# Sequence changes in a VHH directed at the *Listeria monocytogenes* SseB C-terminal domain-containing protein

## The starting design

The target was the enhanced serine sensitivity protein SseB C-terminal domain-containing protein from *Listeria monocytogenes*. The binder was a nanobody (VHH), numbered here sequentially along the chain.

Target sequence: FLEEEMLNIKSGEQLSIGLPENVPRLLENNLITYFEKNQKINSAYLLQILRRQRDKSLLLVVDFNGGEDEFQRMVRELEMSITTEDIFEVISLDTDFSKEITEGKTPIYNKQ

Starting binder sequence: EVQLVESGGGLVQAGGSLRLSCVASGINVSTAILAWYRQPPGNERDWVATIVLDLTFYADSVKGRFTVSRDNAKNTLYLQMNSLEPEDTATYYCWDDVRRIWGQGTLVTVSS

This is the structural model for those sequences.
Amino acid sequence: FLEEEMLNIKSGEQLSIGLPENVPRLLENNLITYFEKNQKINSAYLLQILRRQRDKSLLLVVDFNGGEDEFQRMVRELEMSITTEDIFEVISLDTDFSKEITEGKTPIYNKQ
Amino acid sequence: EVQLVESGGGLVQAGGSLRLSCVASGINVSTAILAWYRQPPGNERDWVATIVLDLTFYADSVKGRFTVSRDNAKNTLYLQMNSLEPEDTATYYCWDDVRRIWGQGTLVTVSS
Repeated sequence: FLEEEMLNIKSGEQLSIGLPENVPRLLENNLITYFEKNQKINSAYLLQILRRQRDKSLLLVVDFNGGEDEFQRMVRELEMSITTEDIFEVISLDTDFSKEITEGKTPIYNKQ
Repeated sequence: EVQLVESGGGLVQAGGSLRLSCVASGINVSTAILAWYRQPPGNERDWVATIVLDLTFYADSVKGRFTVSRDNAKNTLYLQMNSLEPEDTATYYCWDDVRRIWGQGTLVTVSS
């Protein structure tokens, strides 16, 4: 049972955002290492924009307890800390969109 | 510099239609995570719709009546609003989820 099967389906367009099936171990480890170092990150979700086997199909959604400048600094530090070939974008968990696509999904990281 | 400029608002009768435009500069609309929000008079901003690649997401209150789309050649995001109701009266804003930038807004007034 995958969230992608429950999302909006347009005729002829079977696209969704869901949990990734395979995450490179190096990417996962580097993300967790960074998250553990940044006390402003409460949790994070790693999702996949399903266009089947494309590079940069992962979307990182971060529950971040800081200001706008701090968020942008976090994004730059993440980009320097990891190989980002697979990550499409990083967004904040503070909008209706970000909350809708993460609803009912297990985060890759929870502080504590 | 990233800028989002909305246009197309105006006065329309209930049951009517209107198309809003958001012209972007400094970003590529084809790969951006872009949204429409609206702020009814005296109320907070409410999410309306989001587009990312070929995926679209809508608030329940506008599903079936509103369609978000983009024209990559014109670097423009659109919101087609059909079957307008007085409750759709609001200032409509374009939003870039990644860069966290608002446009200036365009006013839509739906009369009974």

All structures and binding effects described here were computed, not measured.

In the starting model, the binder's Trp47, Thr50, Val52 and Phe57 gathered around target Phe97, joined by Ile33 from CDR1, which also touched target Phe88 and Glu89. In CDR2, Leu55 lay against target Leu15, Ser16 and Ile17, Asp54 touched Leu15, and Leu53 met Ile49. In CDR3, Val98 rested on target Glu89, while Arg100 contacted Glu68 and Phe71 and formed salt bridges with Glu68 and Asp94. This design was the first reference.

## 1. I33M/L53F/F57V/W95H

The variant I33M/L53F/F57V/W95H was predicted to be damaging, and the reference was kept. Ile33 had touched target Phe88, Glu89 and Phe97; Met33 met Leu59, Ile91 and Phe97 in a shifted pose. Phe53 gained contacts with Arg51 and Phe88, but Val57 kept only Phe97, losing Ile17 and Ile101. The smaller Val57 may have filled this greasy region less well, although four edits were made together.

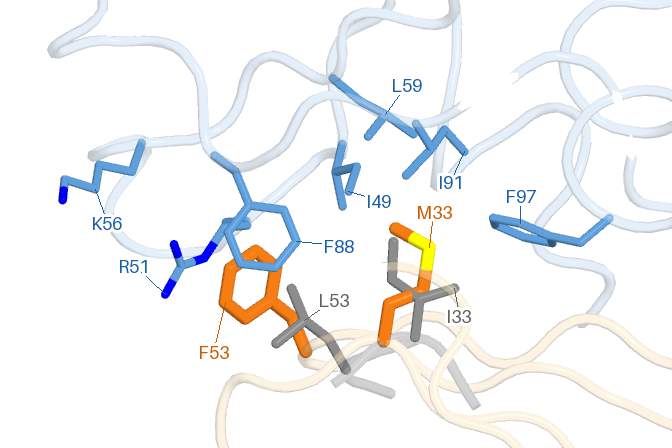
Close-up of I33M and L53F, with the old side chains gray, the new ones orange and target residues including Ile49, Phe88, Ile91 and Phe97 blue. Here and below, any dashes link polar atoms that lie close in one sampled model; some don't hold up in repeat predictions, and the text doesn't count them.

## 2. T31A/I33V/L55I/F57H

Disfavored by the calculation, T31A/I33V/L55I/F57H left the reference unchanged. Val33 still touched target Glu89 and Phe97, and Ile55 kept all of Leu55's contacts while adding Ile49. His57 hydrogen-bonded to target Glu100 but no longer reached Ile17 or Ile101, where Phe57 had packed. The more polar histidine was perhaps less suited to those hydrophobic neighbors; the other edits may also have contributed.

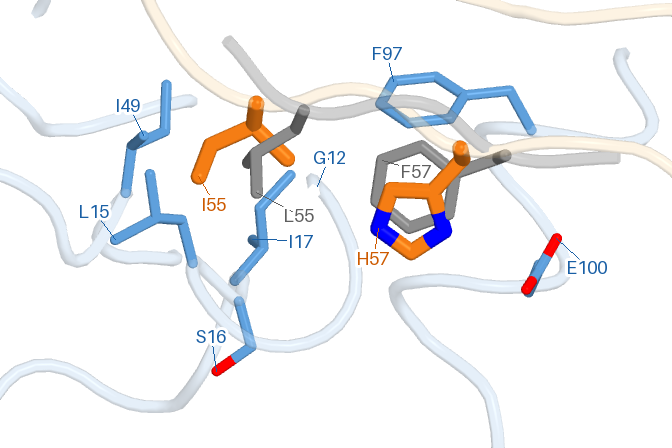
Close-up of L55I and F57H near target Leu15, Ile17, Ile49, Phe97 and Glu100.

## 3. L55Y/F57L/V98W/R100K

The calculation predicted that L55Y/F57L/V98W/R100K would diminish binding, so it was not carried forward. The binder adopted a different pose. Tyr55 touched target Leu15, Ile49 and Arg51, and Leu57 met only Leu15. Trp98 spread over Glu68, Phe71, Ser92, Asp94 and Thr95, ground partly held before by Arg100, while Lys100 formed a salt bridge with Asp96 instead. The bulk of Trp98 may have helped displace the loop, but no single edit could be blamed.

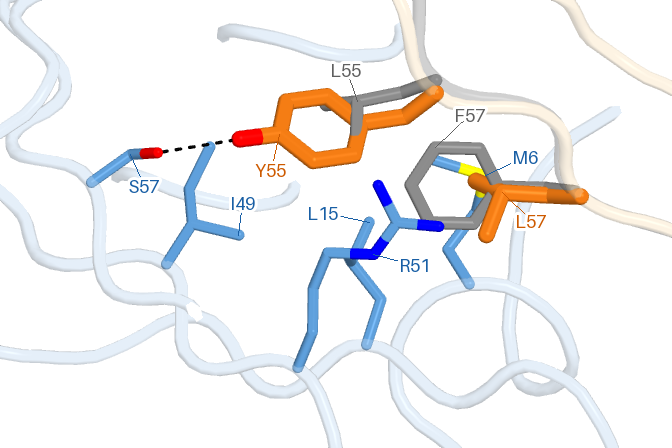
Close-up of L55Y and F57L, with the old binder laid onto the new pose, near target Leu15, Ile49 and Arg51.

## 4. I33F/T50Q/D97W

I33F/T50Q/D97W was predicted to be strongly damaging, and the reference stood. Before the edits, Ile33 and Thr50 both packed against target Phe97, and Asp97 lay at the edge of Ile91, Thr95 and Phe97. The variant gave no reliable placement, so its new contacts could not be read. Phenylalanine and tryptophan are both much larger than the residues they replaced, and crowding was one possible cause.

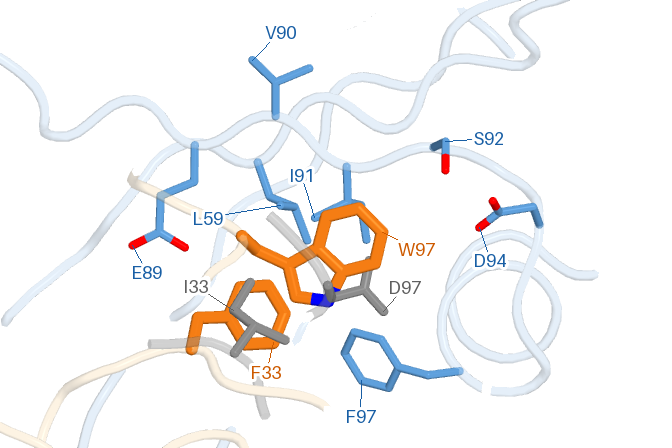
Close-up of I33F and D97W near target Leu59, Glu89, Ile91, Asp94 and Phe97.

## 5. V52T/L55G/F57K/R99G

For V52T/L55G/F57K/R99G, the predicted loss was again large, and the edits were dropped. Val52, Leu55 and Phe57 had together covered target Phe88, Phe97, Leu15, Ser16, Ile17 and Ile101; Arg99 had only grazed Glu68 and Gln72. No trustworthy complex emerged for comparison. The variant removed much of the hydrophobic surface of CDR2, which plausibly weakened its predicted hold, though the share of each edit was unknown.

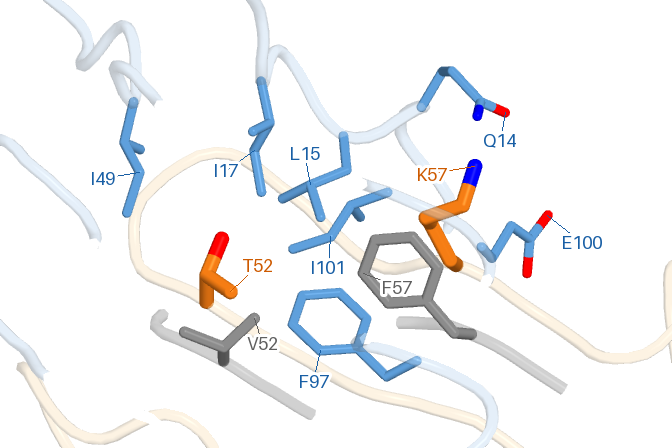
Close-up of V52T and F57K near target Leu15, Ile17, Ile49, Phe97 and Ile101.

## 6. I33F/T50E/D54K/F57L

The calculation strongly disfavored I33F/T50E/D54K/F57L, leaving the reference as before. Thr50 had sat on target Phe97, Asp54 on Leu15, and Ile33 and Phe57 on the surrounding hydrophobic residues. The variant's position on the target was too uncertain to interpret. Glu50 would have brought a charge to a site that had faced an aromatic ring, a possible but unisolated source of the loss.

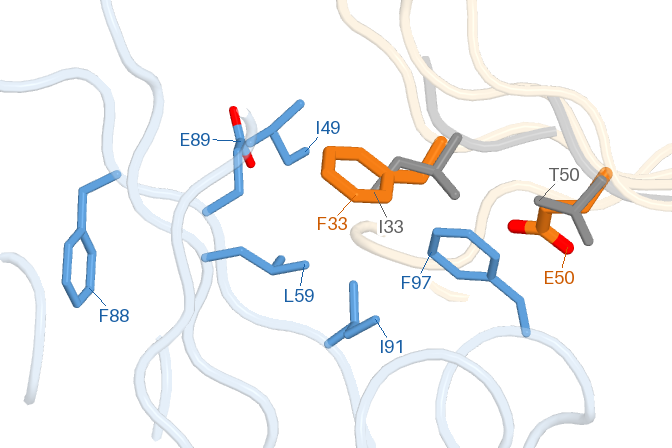
Close-up of I33F and T50E near target Leu59, Phe88, Glu89, Ile91 and Phe97.

## 7. I33L/D54N/R100Y

I33L/D54N/R100Y was predicted to diminish binding severely and was set aside. The reference Arg100 had paired with target Glu68 and Asp94 while packing on Glu68 and Phe71. Tyr100 could not form those salt bridges, but this need not have been decisive, because Ile33 and Asp54 changed too. With no dependable pose for the variant, the contacts did not settle the matter.

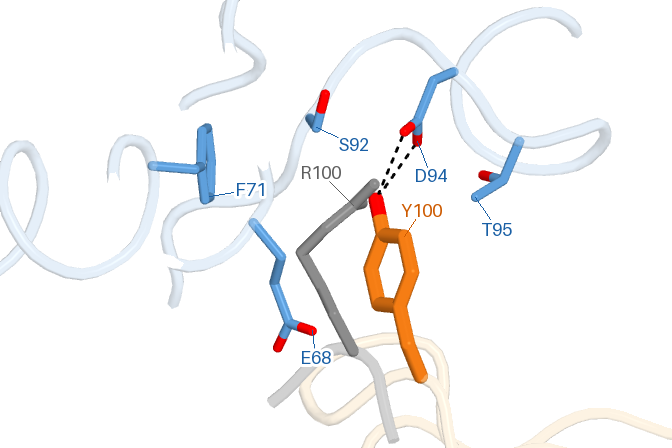
Close-up of R100Y near target Glu68, Phe71, Ser92, Asp94 and Thr95.

## 8. S30G/T31F/D97E

S30G/T31F/D97E was predicted to be advantageous and became the new reference. Neither Ser30 nor Gly30 made a steady target contact. Phe31 packed on target Phe88, which Thr31 had scarcely reached. Glu97 settled against Ile91 and Thr95 and hydrogen-bonded to Thr95, where Asp97 had made only marginal contact. Glutamate's longer side chain may have allowed this reach, though the gain could not be divided between the edits.

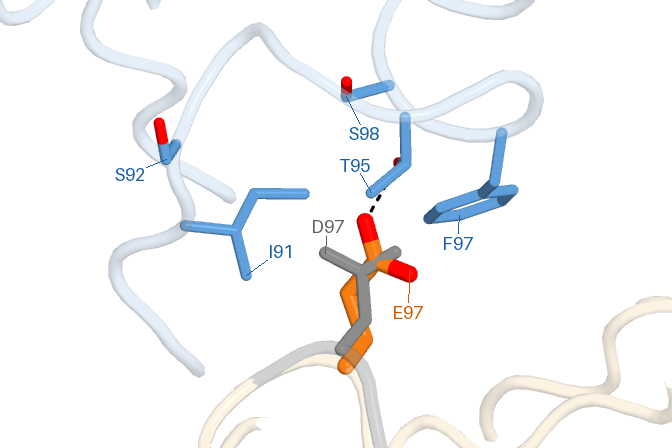
Close-up of D97E near target Ile91, Ser92, Thr95, Phe97 and Ser98.

## 9. L53S/E97D/V98T

Against the new reference, L53S/E97D/V98T was predicted to be strongly damaging, and none of its edits was retained. Asp97 kept target Ile91 but lost Thr95 and the hydrogen bond, consistent with its shorter side chain. Ser53 gave up Ile49 and Phe88 for slight contact with Leu15 and Arg51. Thr98 held Glu89 and added Ile91, so lost contact at that position did not explain the result. Ile33 also moved from Phe88 and Glu89 toward Leu59.

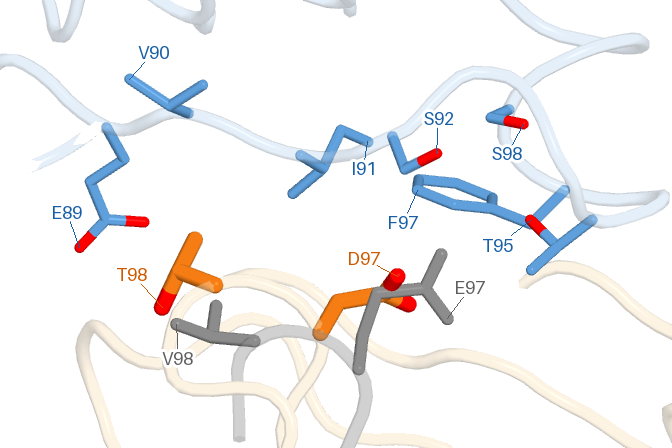
Close-up of E97D and V98T near target Glu89, Ile91, Thr95 and Phe97.

## 10. F31H/L55V/R100E

A large predicted loss followed F31H/L55V/R100E, and the reference was unchanged. His31 only skimmed target Phe88, where Phe31 had packed. Val55 retained Leu15, Ser16 and Ile49 but not Ile17. Glu100 placed a negative charge near Glu68 and Asp94, in place of Arg100's salt bridges. Repulsion between like charges offered a likely, though not isolated, reason for the loss.

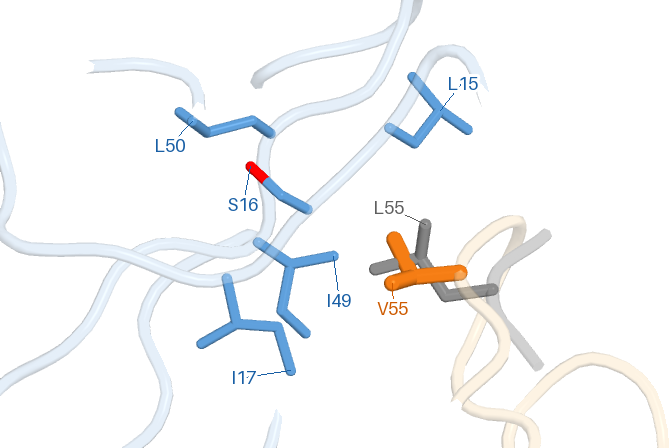
Close-up of L55V near target Leu15, Ser16, Ile17 and Ile49.

## 11. V52T/E97G/V98I

V52T/E97G/V98I was heavily disfavored by the calculation and went no further. In the reference, Val52 touched target Phe88 and Phe97, Val98 touched Glu89, and Glu97 hydrogen-bonded to Thr95 while packing on it and Ile91. Gly97 had no side chain with which to replace those contacts, a plausible contribution to the loss. The variant could not be placed reliably, so the effects of Thr52 and Ile98 remained unresolved.

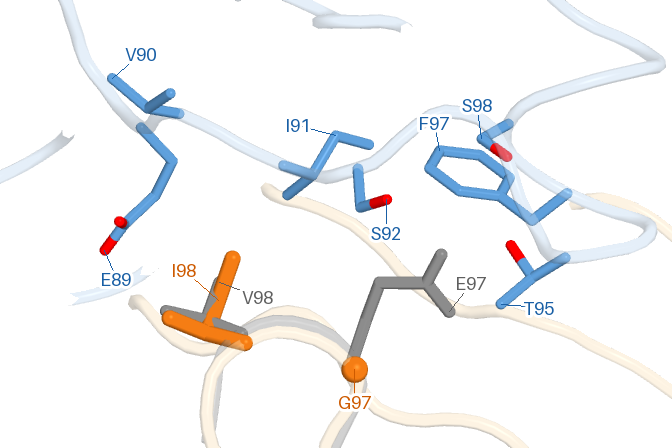
Close-up of E97G and V98I, with the variant laid onto the earlier design's pose, near target Glu89, Ile91, Thr95 and Phe97.

## 12. F31N/L53I/R100F

F31N/L53I/R100F was predicted to boost binding and replaced the reference. Phe100 gave up both salt bridges but packed on target Glu68, Phe71 and Gln72. Asn31 nearly lost Phe88, while Ile53 exchanged Ile49 for Arg51 and kept Phe88. Elsewhere, Trp95 gained Thr95, and Arg99's backbone hydrogen-bonded to Gln72. Aromatic Phe100 may have suited the neighborhood of Phe71, but the contacts did not show which edit produced the gain.

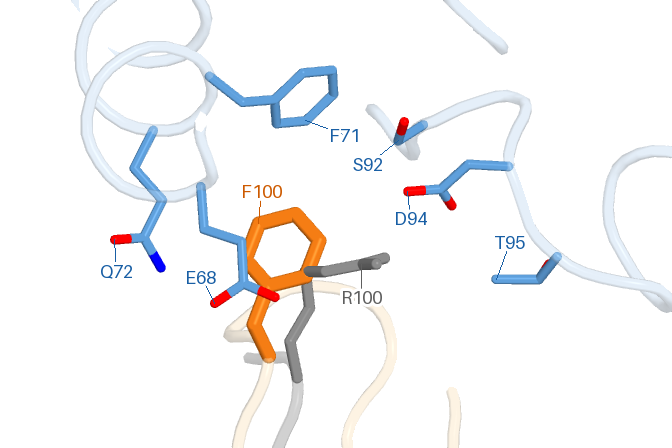
Close-up of R100F near target Glu68, Phe71, Gln72, Asp94 and Thr95.

## 13. I53V/D54L/L55F/F100G

The variant I53V/D54L/L55F/F100G was predicted to be severely damaging, so the reference remained in place. By this stage Asp54 formed a salt bridge with target Arg51, Leu55 packed on Ser16 and Ile17, and Phe100 covered Glu68, Phe71 and Gln72. Leu54 could not supply the charge, and Gly100 had no side chain to pack. Either loss might have mattered, but no well-defined pose was obtained to separate them.

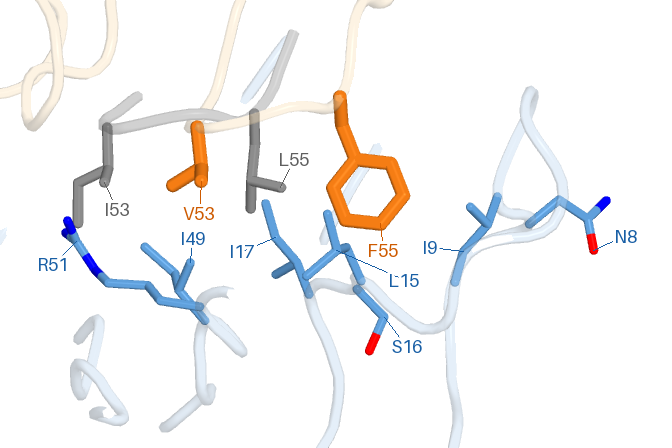
Close-up of I53V and L55F near target Leu15, Ser16, Ile17, Ile49 and Arg51.

## 14. L55P/V98T/R99S

L55P/V98T/R99S was predicted to be damaging, though less drastically than the preceding variant, and was not adopted. Pro55 kept target Ser16 but traded Ile17 for Ile49. Thr98 still touched Glu89, and Ser99 preserved the backbone hydrogen bond to Gln72. With so many contacts surviving, the interface gave no clear explanation for the decline.

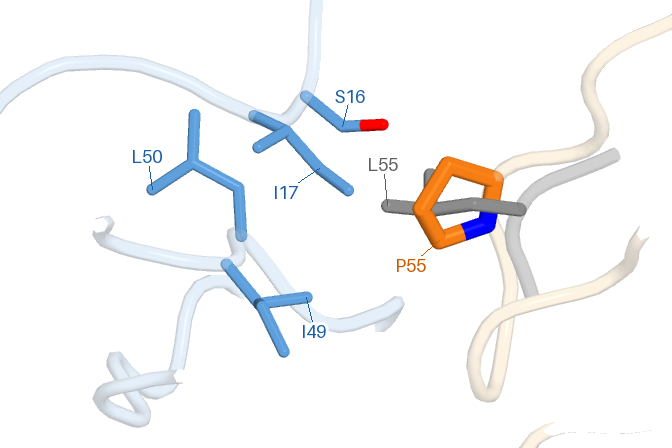
Close-up of L55P near target Ser16, Ile17, Ile49 and Leu50.

## 15. I33F/D54W/E97N

I33F/D54W/E97N was strongly disfavored, and the reference was retained. Asp54 had been paired with target Arg51, Glu97 had been bonded to Thr95, and Ile33 had touched Phe88 and Glu89. The model of the variant was too unsure to show what replaced them. Trp54 lacked the negative charge needed for the salt bridge, which may have contributed alongside the other two edits.

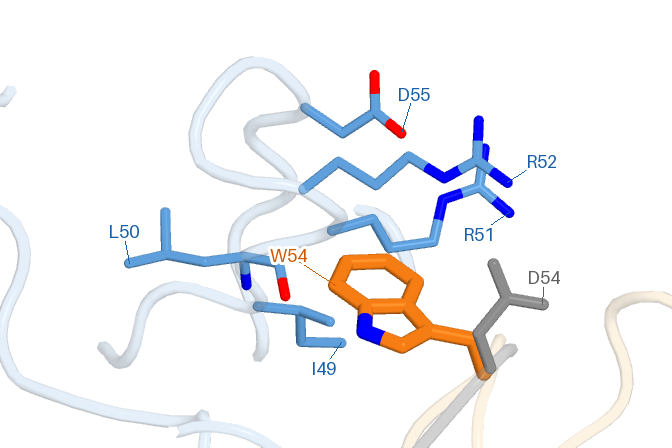
Close-up of D54W, with the variant laid onto the earlier design's pose, near target Ile49, Arg51, Arg52 and Asp55.

## 16. I33Q/T50L/F57T

A steep predicted loss accompanied I33Q/T50L/F57T, and nothing was carried forward. Phe57 had packed on target Ile17, Phe97 and Ile101, with Thr50 also on Phe97 and Ile33 on Phe88 and Glu89. Gln33 and Thr57 were more polar than the residues they replaced, perhaps a poor match for these largely hydrophobic surroundings. The new contacts could not be established.

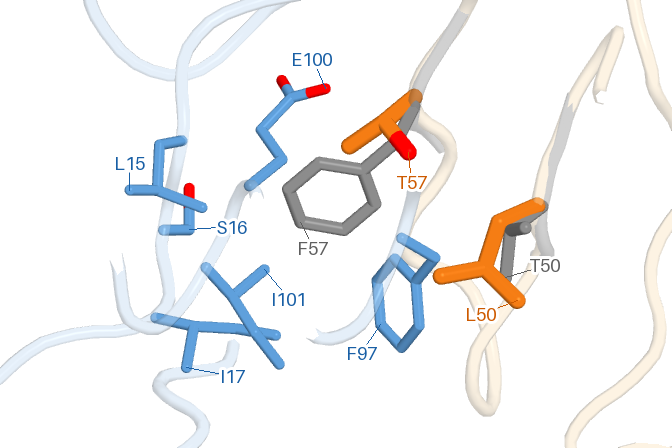
Close-up of T50L and F57T, with the variant laid onto the earlier design's pose, near target Ile17, Phe97, Glu100 and Ile101.

## 17. N28S/N31F/I53S/F100R

N28S/N31F/I53S/F100R was favored by the calculation and became the reference. Arg100 again packed on target Glu68 and Phe71 and formed salt bridges with Glu68 and Asp94, as its positive charge would allow. Phe31's backbone hydrogen-bonded to Arg51, Ser53 only brushed Arg51, and Ser28 made no steady contact. The pose shifted: Ile33 exchanged Phe88 and Glu89 for Leu59 and Phe97, and Glu97 added Phe97. The gain belonged to the combination.

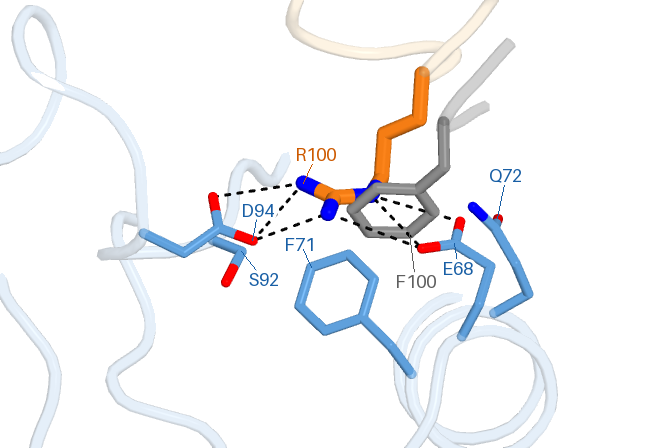
Close-up of F100R near target Glu68, Phe71, Gln72, Ser92 and Asp94.

## The final design

The last variant was the overall best, with a large predicted improvement over the starting design. It differed from the start by N28S, S30G, T31F, L53S and D97E; position 100 had returned to arginine.

Final binder sequence: EVQLVESGGGLVQAGGSLRLSCVASGISVGFAILAWYRQPPGNERDWVATIVSDLTFYADSVKGRFTVSRDNAKNTLYLQMNSLEPEDTATYYCWDEVRRIWGQGTLVTVSS

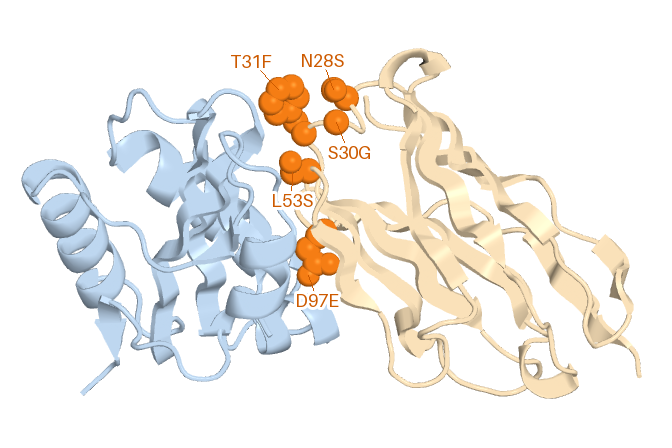
The whole final complex, with the target pale blue, the binder pale orange and the side chains that differ from the start shown as orange spheres.

## What this target wanted from a binder

The predictions favored a hydrophobic center around target Phe97, flanked by charged and polar contacts. Ile33, Val52, Leu55 and Phe57 carried much of that center. Every variant that altered any of them was disfavored, including those with conservative replacements, so keeping them was the safer course; because edits were always combined, no individual penalty was established. Thr50, also on Phe97, fell under the same caution: glutamine, glutamate and leucine appeared only in strongly disfavored variants.

At position 97, the predictions favored glutamate, which packed near target Ile91 and Thr95 and hydrogen-bonded to Thr95. Aspartate in its place, like glycine and asparagine, accompanied large losses. Val98 was best left alone, since tryptophan, threonine and isoleucine all occurred in disfavored variants. Asp54 was worth keeping for its negative charge, which faced target Arg51 or Arg52 in the later models.

Position 100 suited arginine, between target Glu68 and Asp94, but phenylalanine also appeared in a favored variant, so a positive charge was not strictly required. A negative charge there was the clearest thing to avoid. Positions 31 and 53 were more dependent on context: phenylalanine and asparagine at 31 both featured in gains, and serine at 53 appeared in both a strong loss and the final design.